# Mutating a minibinder against a DsbD N-terminal domain-containing protein

The target was a thiol:disulfide interchange protein DsbD N-terminal domain-containing protein from Acidobacteriota, or possibly one domain of it: MKSFTFWKLRGAVRTVPLLAASLLSFGQNNVLSVTPPEKVTAKAGTTIEVKLSVHVRPGYHINSNQPSDEYLIPLKLSWDPGSLSGAPTSFYPKPSMEKYSFSEKPLSVYTGDFEITTRFGIKDSASSGPATIPGKLRYQACTDRLCLPPKTVEIQLPIEIVK

The starting design was a 77-residue minibinder: MKERREVEFEGRKYIADIREEGKFIKVRIYEEDAEDWEVVVLKKDENDEPTIVFRSLVGLSEEEQEEIVRQLGLLKQ

A model of the two together, with the target as the first chain:
């Protein structure tokens, strides 16, 4: 396919033509990875907290959820609990403030390993039994000179609702 | 200093927000409906044109970002 090969030439990277453009996406496995969350058990009508473990590859940093510079793309965790919960609230850890040669001010970043805690208010009316809450972690990974295109990790939170 | 310009690149209209911050010029580049933006940071130099010292990519290549920055008059052709 000539146009597919030509598209890859524009990106300044040549790859084997076995693959579609989606295989050229930089996966979270190369820079950011999320430990799949373990199943949680929740009583209907109670509030639970769920921790999401995140790992950032050495040599990279992630903009925090509240970057120092409004031009930077923030880390954002979102969940869709459907009818199981009201709007969940995520709590991000304290970021590192790091000085980079391209900015007058230190940047608010995450490196290495950290956790994001999400509070779910499980409704009294939540159906009992097993369910799954989908989540998305959107991030932008950076070196000291370049931020890569933002990526989204899809997450599945297995949950058992009990009464 | 803050400034907003419009530039046409490869048949598309882009908005560029230009902000000076100390020795740096920060440029964010986006289409009107976009949720995300490209960023280019240039370092000012007293004797020469500014140089690009940082890039944040979203949907443009480094070369496409640089061409828009040239059209904005922040770098020589």
């Amino acid at each position: 396919m000539k146009s597919f090969t030509f598209w890859k030439l524009r990106g300044a990277v040549r790859t084997v033509p076995l693959l579609a453009a989606s295989l050229l996406s930089f996966g979270q496995n190369n820079v950011l990875s999320v430990t799949p969350p373990e199943k949680v058990t929740a009583k209907a009508g109670t509030t639970i907290e769920v921790k999401l473990s995140v790992h950032v590859r050495p040599g990279y940093h992630i903009n925090s959820n509240q970057p120092s510079d409004e031009y930077l793309i923030p880390l954002k965790l979102s969940w869709d609990p459907g009818s199981l919960s009201g709007a969940p609230t995520s709590f991000y850890p304290k970021p590192s403030m790091e000085k980079y040669s391209f900015s007058e001010k230190p940047l608010s970043v995450y490196t290495g390993d950290f956790e994001i805690t999400t509070r779910f208010g499980i409704k009294d009316s939540a159906s009992s039994g097993p369910a799954t809450i989908p989540g998305k972690l959107r991030y932008q990974a950076c070196t000291d000179r370049l931020c890569l295109p933002p990526k989204t990790v899809e997450i599945q939170l297995p949950i058992e609702i009990v009464k | 200093m803050k400034e907003r310009r419009e530039v046409e690149f490869e048949g598309r209209k882009y908005i560029a927000d230009i902000r000076e911050e100390g020795k740096f010029i920060k440029v964010r580049i986006y289409e009107e409906d976009a949720e995300d933006w490209e960023v280019v940071v240039l370092k000012k130099d007293e004797n020469d044109e500014p140089t690009i010292v940082f890039r944040s990519l979203v949907g443009l290549s480094e070369e496409e970002q640089e061409e828009i920055v040239r059209q904005l008059g922040l770098l020589k052709q």

The site consisted mostly of target loops. Binder residues 54 to 57 ran alongside target R145 to P149, with backbone hydrogen bonds joining the chains. Binder F24 lay against target F102 to E104, while binder K26, R28 and W37 gathered around target Y71. Salt bridges linked binder R19 to target D69 and E70, binder K26 to target D69, and binder D36 to target R138.

All structures and binding effects here were predicted by a model, and experiments might show something different. Each mutant was compared with the working design, meaning the best binder so far.

## E to W at position 64

This mutation was predicted to impair binding and was dropped. Neither side chain made a lasting target contact from this helix position, yet the binder settled differently, and its S56 and L57 lost their hydrogen bonds to target Q140. The effect was probably indirect.

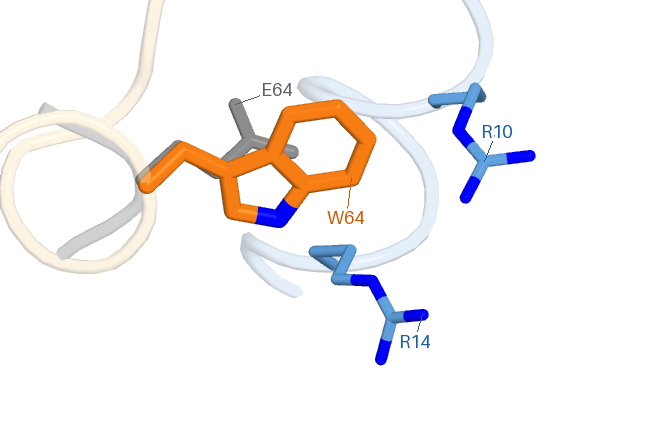
E to W at position 64 with target R10 and R14, the old binder overlaid on the new pose (old side chain gray, new one orange, target residues blue). These views use one predicted model apiece and draw its polar contacts as dashes; only those that persist from model to model count as bonds in the text.

## S to A at position 56

Predicted binding was essentially unchanged, so serine stayed. Binder S56, in the fifth strand, had hydrogen-bonded to target Q140, whereas alanine rested against target C147. A small nonpolar contact may have made up for the missing hydroxyl.

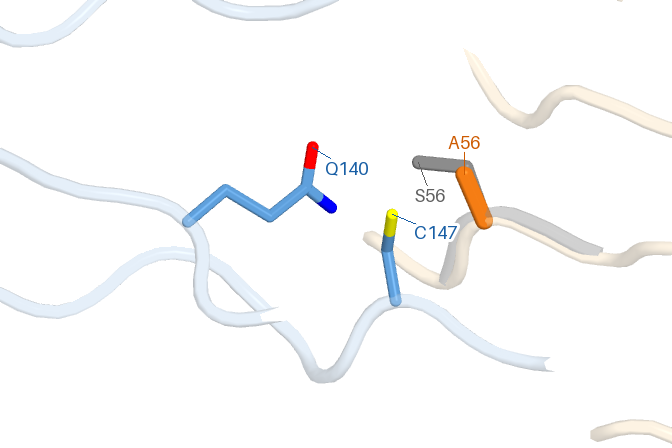
S to A at position 56, with target Q140 and C147.

## K to Y at position 26

Tyrosine in the third strand was computed to be strongly unfavorable and was discarded. It still touched target Y71 but traded the salt bridge to target D69 for a hydrogen bond to the backbone of target E104. Binder R19 also lost target E70 and Y71, suggesting that the rigid ring disturbed its neighbors.

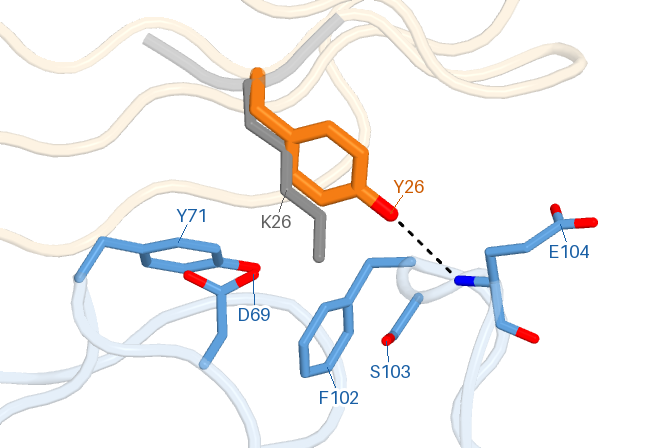
K to Y at position 26, with target D69, Y71 and E104.

## K to F at position 23 and E to L at position 62

Together these were predicted to impair binding, and neither was kept. The backbone hydrogen bond between binder loop residue K23 and target E104 disappeared with phenylalanine. Helix position 62 only grazed target L146 before and after. The visible loss was therefore at 23, although the pair could not separate the two effects.

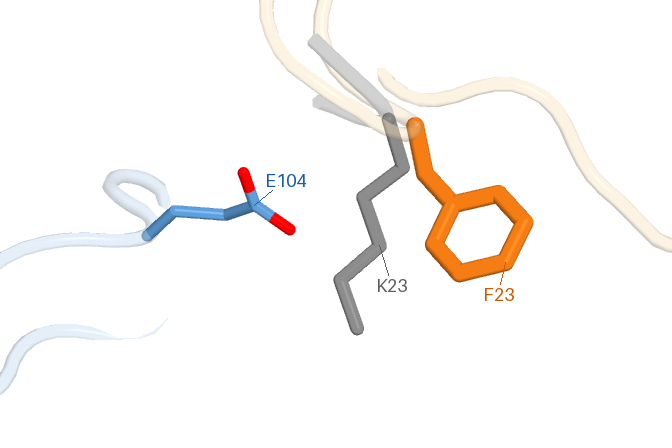
K to F at position 23, with target E104.

## F to L at position 24 and V to I at position 58

This double mutant was computed to be highly unfavorable and was set aside. Binder L24 still met target F102 to E104, and binder I58 still met target P150, but losses elsewhere included the hydrogen bond from binder S56 to target Q140. Either new shape may have fitted less well despite having the same neighbors.

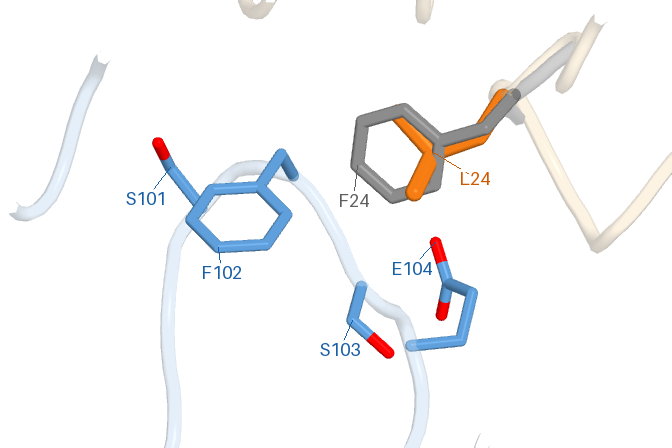
F to L at position 24, with target S101 to E104.

## K to R at position 26

Arginine made little difference to predicted binding, and lysine remained. Both are long and positively charged, and both bridged to target D69 while lying against target Y71. Binder R19 lost its contact with that tyrosine at no evident cost.

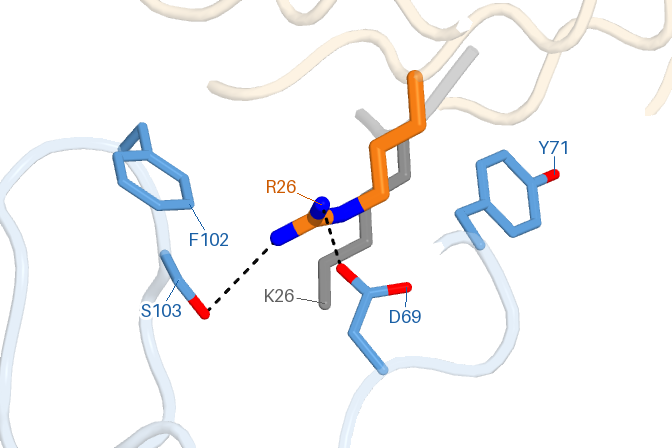
K to R at position 26, with target D69 and Y71.

## V to L at position 58

Leucine in this loop was predicted to impair binding, so valine was retained. Contact with target P150 survived, but neighboring binder L57 lost its backbone hydrogen bond to target Q140. The longer side chain may have nudged the loop out of place.

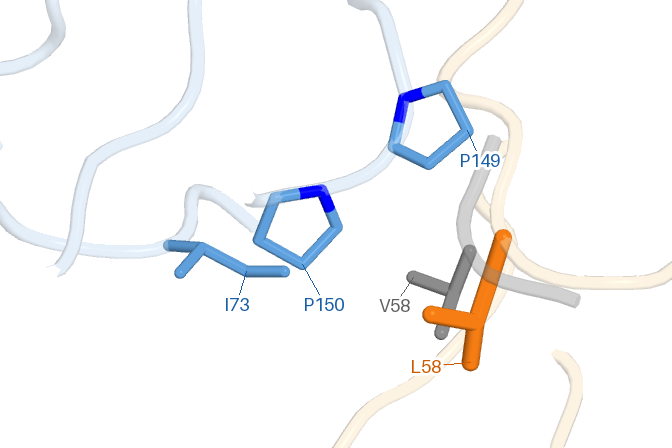
V to L at position 58, with target I73, P149 and P150.

## K to M at position 26

The computed effect was neutral, and the working design stood. Methionine preserved contact with target Y71 but had no charge to pair with target D69. That salt bridge thus looked dispensable, making shape a likelier explanation than lost charge for the earlier tyrosine result.

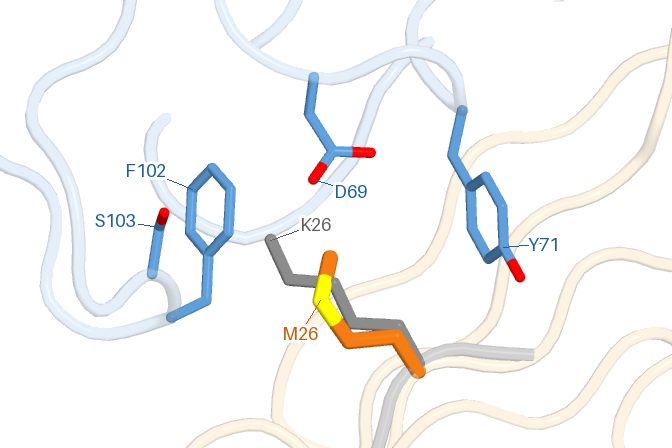
K to M at position 26, with target D69 and Y71.

## G to S at position 22 and F to L at position 54

Predicted binding stayed about level, and the pair was not adopted. Binder S22 gained a backbone hydrogen bond to target E104, which glycine had only brushed. Binder L54 kept the phenylalanine's contacts with target F102 and R145 to C147, but not target L72. Hydrogen bonds to target Q140 also went, so gains and losses may have canceled.

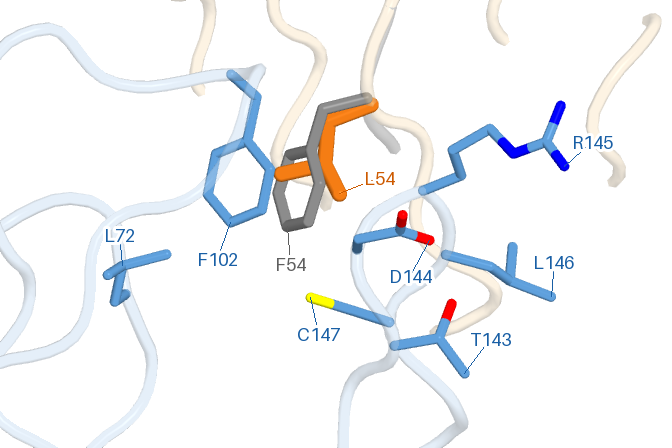
F to L at position 54, with target L72, F102 and T143 to C147.

## R to S at position 55

This mutation was predicted to impair binding severely and was dropped. Binder R55 had paired its backbone with those of target R145 and C147, whereas the serine mutant could not be placed reliably on the target. Serine can form the same backbone bonds, so perhaps a longer side chain helped support the strand, but no dependable structure was available to check this.

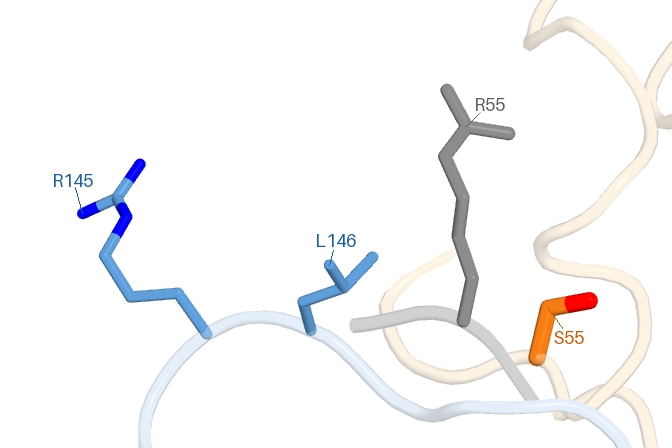
R to S at position 55, with target R145 and L146.

## W to Y at position 37

Tyrosine was predicted to improve binding and entered the working design. Binder W37 had leaned on target Y71 from a loop and hydrogen-bonded to its backbone, while Y37 had no consistent target partner in this mutant. The contacts did not explain the gain.

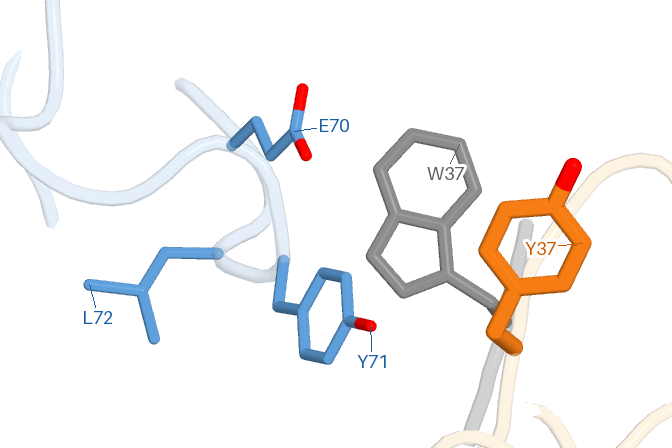
W to Y at position 37, with target E70, Y71 and L72.

## R to Q at position 55 and S to A at position 56

The combination was computed to be favorable, and both mutations were carried forward. Binder Q55 preserved the backbone pairing with target R145 and C147, while A56 again exchanged the bond to target Q140 for contact with target C147. Binder E62 gained a salt bridge to target R145.

Removing a positive charge near that target arginine may have helped, provided the strand pairing survived, which was doubtful with serine at 55. Alanine alone had been neutral in an earlier background, but glutamine was never tested alone, so the credit belonged to the pair.

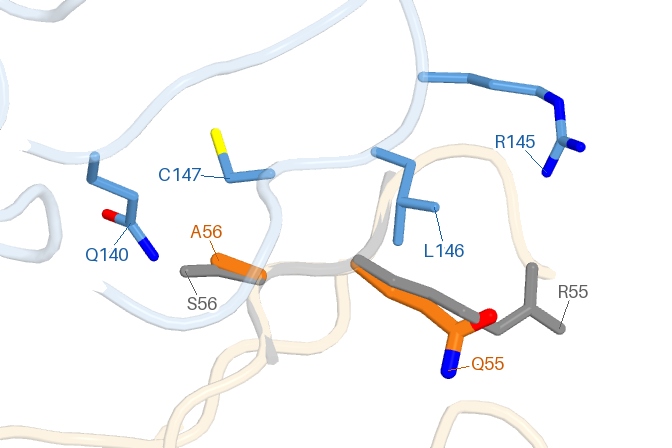
R to Q at position 55 and S to A at position 56, with target Q140 and R145 to C147.

## F to T at position 54

Threonine was computed to be unfavorable and was not kept. It added a hydrogen bond to the backbone of target R145 and still touched target F102, but gave up target L72, L146 and C147. One polar bond apparently could not replace the surface covered by a larger side chain.

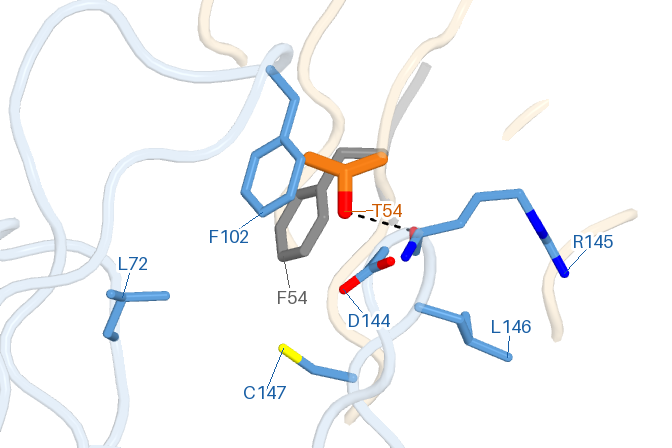
F to T at position 54, with target L72, F102 and D144 to C147.

## A to F at position 56

A large impairment of binding was predicted, so alanine stayed. Alanine had touched only target C147, while the ring also reached target Y71, L72, I73 and Q140. Meanwhile, binder R19, K26 and F54 each lost a contact within target E70 to L72. The ring probably crowded a space suited to serine or alanine.

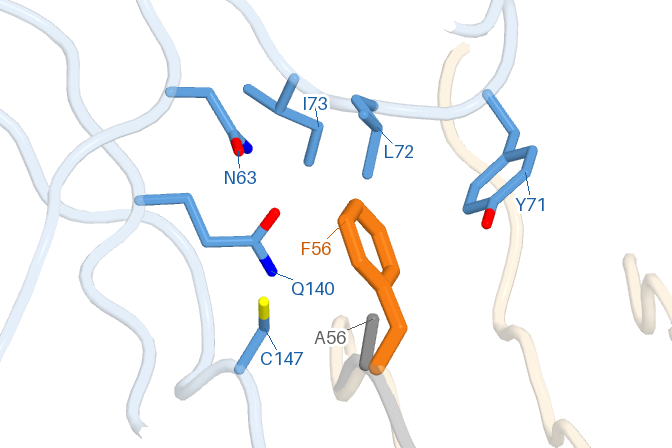
A to F at position 56, with target Y71 to I73, Q140 and C147.

## K to R at position 26

In the updated working design, arginine again left predicted binding about the same and was passed over. It retained the salt bridge to target D69 and now hydrogen-bonded to target Y71, while binder R19 lost its bridge to target E70.

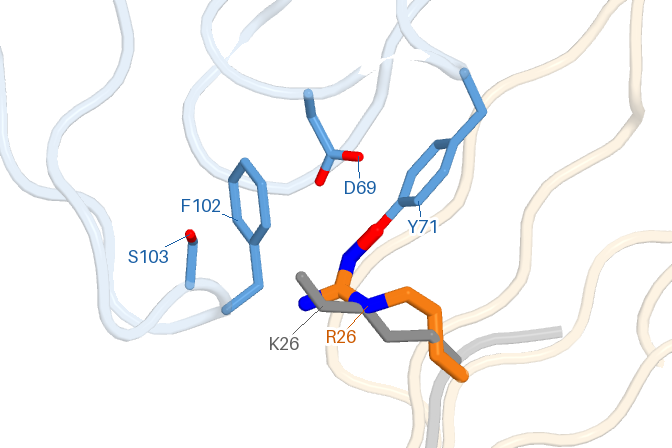
K to R at position 26, with target D69, Y71, F102 and S103.

## V to T at position 41 and F to H at position 54

This mutant was predicted to improve binding and became the working design. Position 41, in the fourth strand, only skimmed target F102 with either residue. Binder H54 lost target L72 but kept target F102 and R145 to C147, added target D144, and hydrogen-bonded to the backbone of target T143 and L146.

Histidine offers a flat ring with polar nitrogens, a plausible match for a loop with exposed backbone, although neither mutation was tested alone. The gain came even though target D69 lost its salt bridge to binder K26 and now had the like-charged binder E21 nearby.

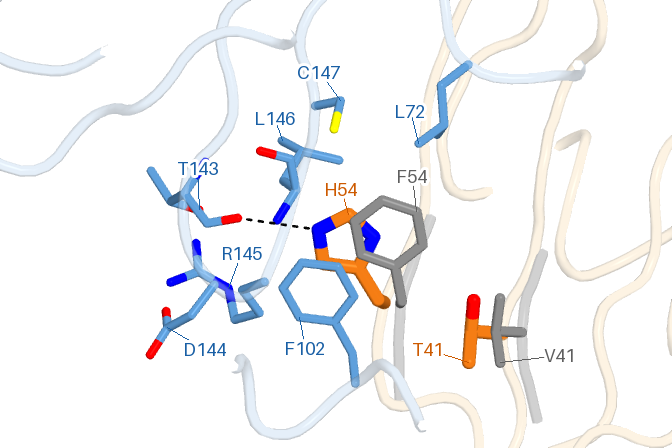
F to H at position 54 and V to T at position 41, with target F102 and T143 to C147.

## E to Y at position 67

No appreciable change in binding was computed, and glutamate remained. Neither residue engaged the target consistently, as might be expected of a helix position outside the interface.

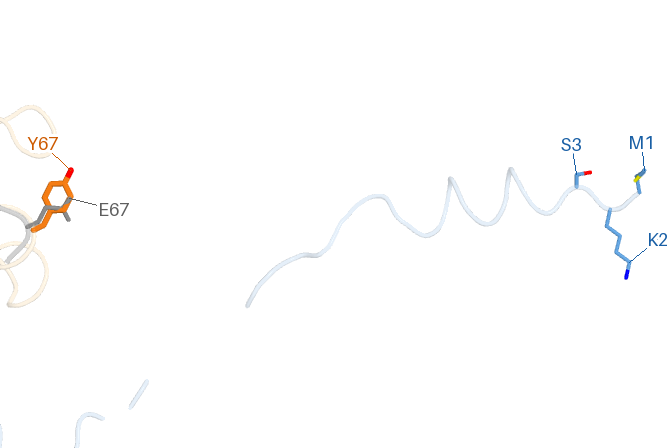
E to Y at position 67, with target M1, K2 and S3.

## F to I at position 24 and E to Y at position 62

These mutations were computed to be strongly unfavorable and were discarded. Binder F24 had covered target S101 to E104, but isoleucine reached only E104. Binder Y62 lost the contact that glutamate had made with target L146, and the binder moved on the target. Either loss could have contributed.

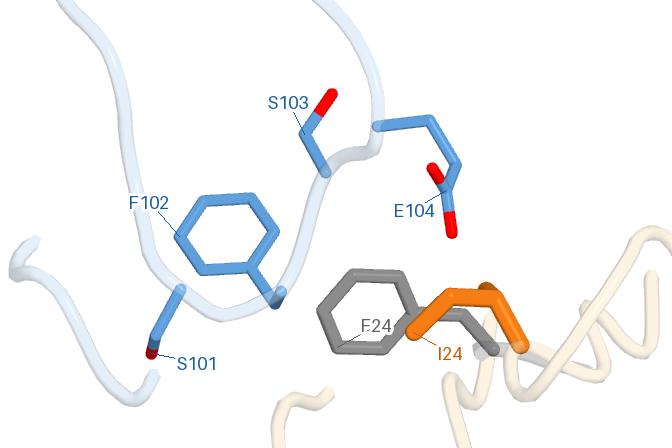
F to I at position 24, with target S101 to E104.

## The final design and what the target wanted

The best design overall came from the mutant at positions 41 and 54, and carried Y37, T41, H54, Q55 and A56: MKERREVEFEGRKYIADIREEGKFIKVRIYEEDAEDYEVVTLKKDENDEPTIVHQALVGLSEEEQEEIVRQLGLLKQ

Together, these mutations were predicted to improve binding greatly over the start, and the interface was modeled with confidence.

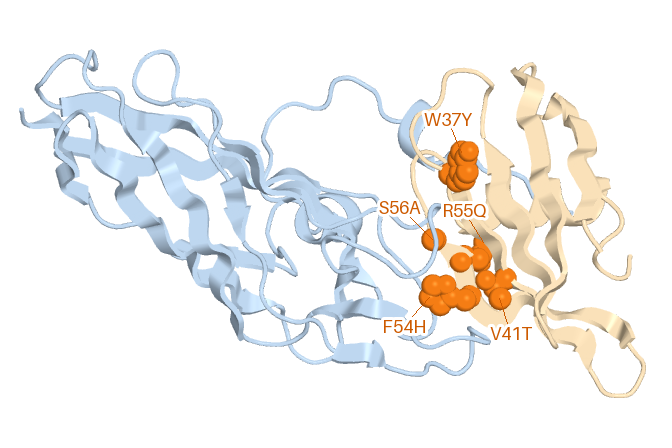
The final complex, with the target pale blue, the binder pale orange and side chains that differ from the start as orange spheres.

The predictions favored an interface built around binder residues 54 to 57, with backbone bonds to target R145 and C147. Position 54 needed enough bulk to span target F102 and R145 to C147, and histidine, introduced alongside T41, added hydrogen bonds there. Glutamine at 55 with a small alanine at 56 suited the strand, while binder L57 supplied nonpolar contact with target L146 and P149.

Around that core, the favored design kept aromatic F24 against target S101 to E104, although replacements at 24 were only tried in pairs. Binder D36 paired with target R138, and binder E62 touched target L146. Binder R28 lay against target Y71, as did Y37 in the final model. Position 26 accepted long, flexible side chains with or without a positive charge.

The predictions argued against rings at 26 and 56, threonine at 54, serine at 55, leucine at 58 and tryptophan at 64. Overall, they favored preserving the backbone pairing and matching side chains to the available space over adding bulk to reach more of the target.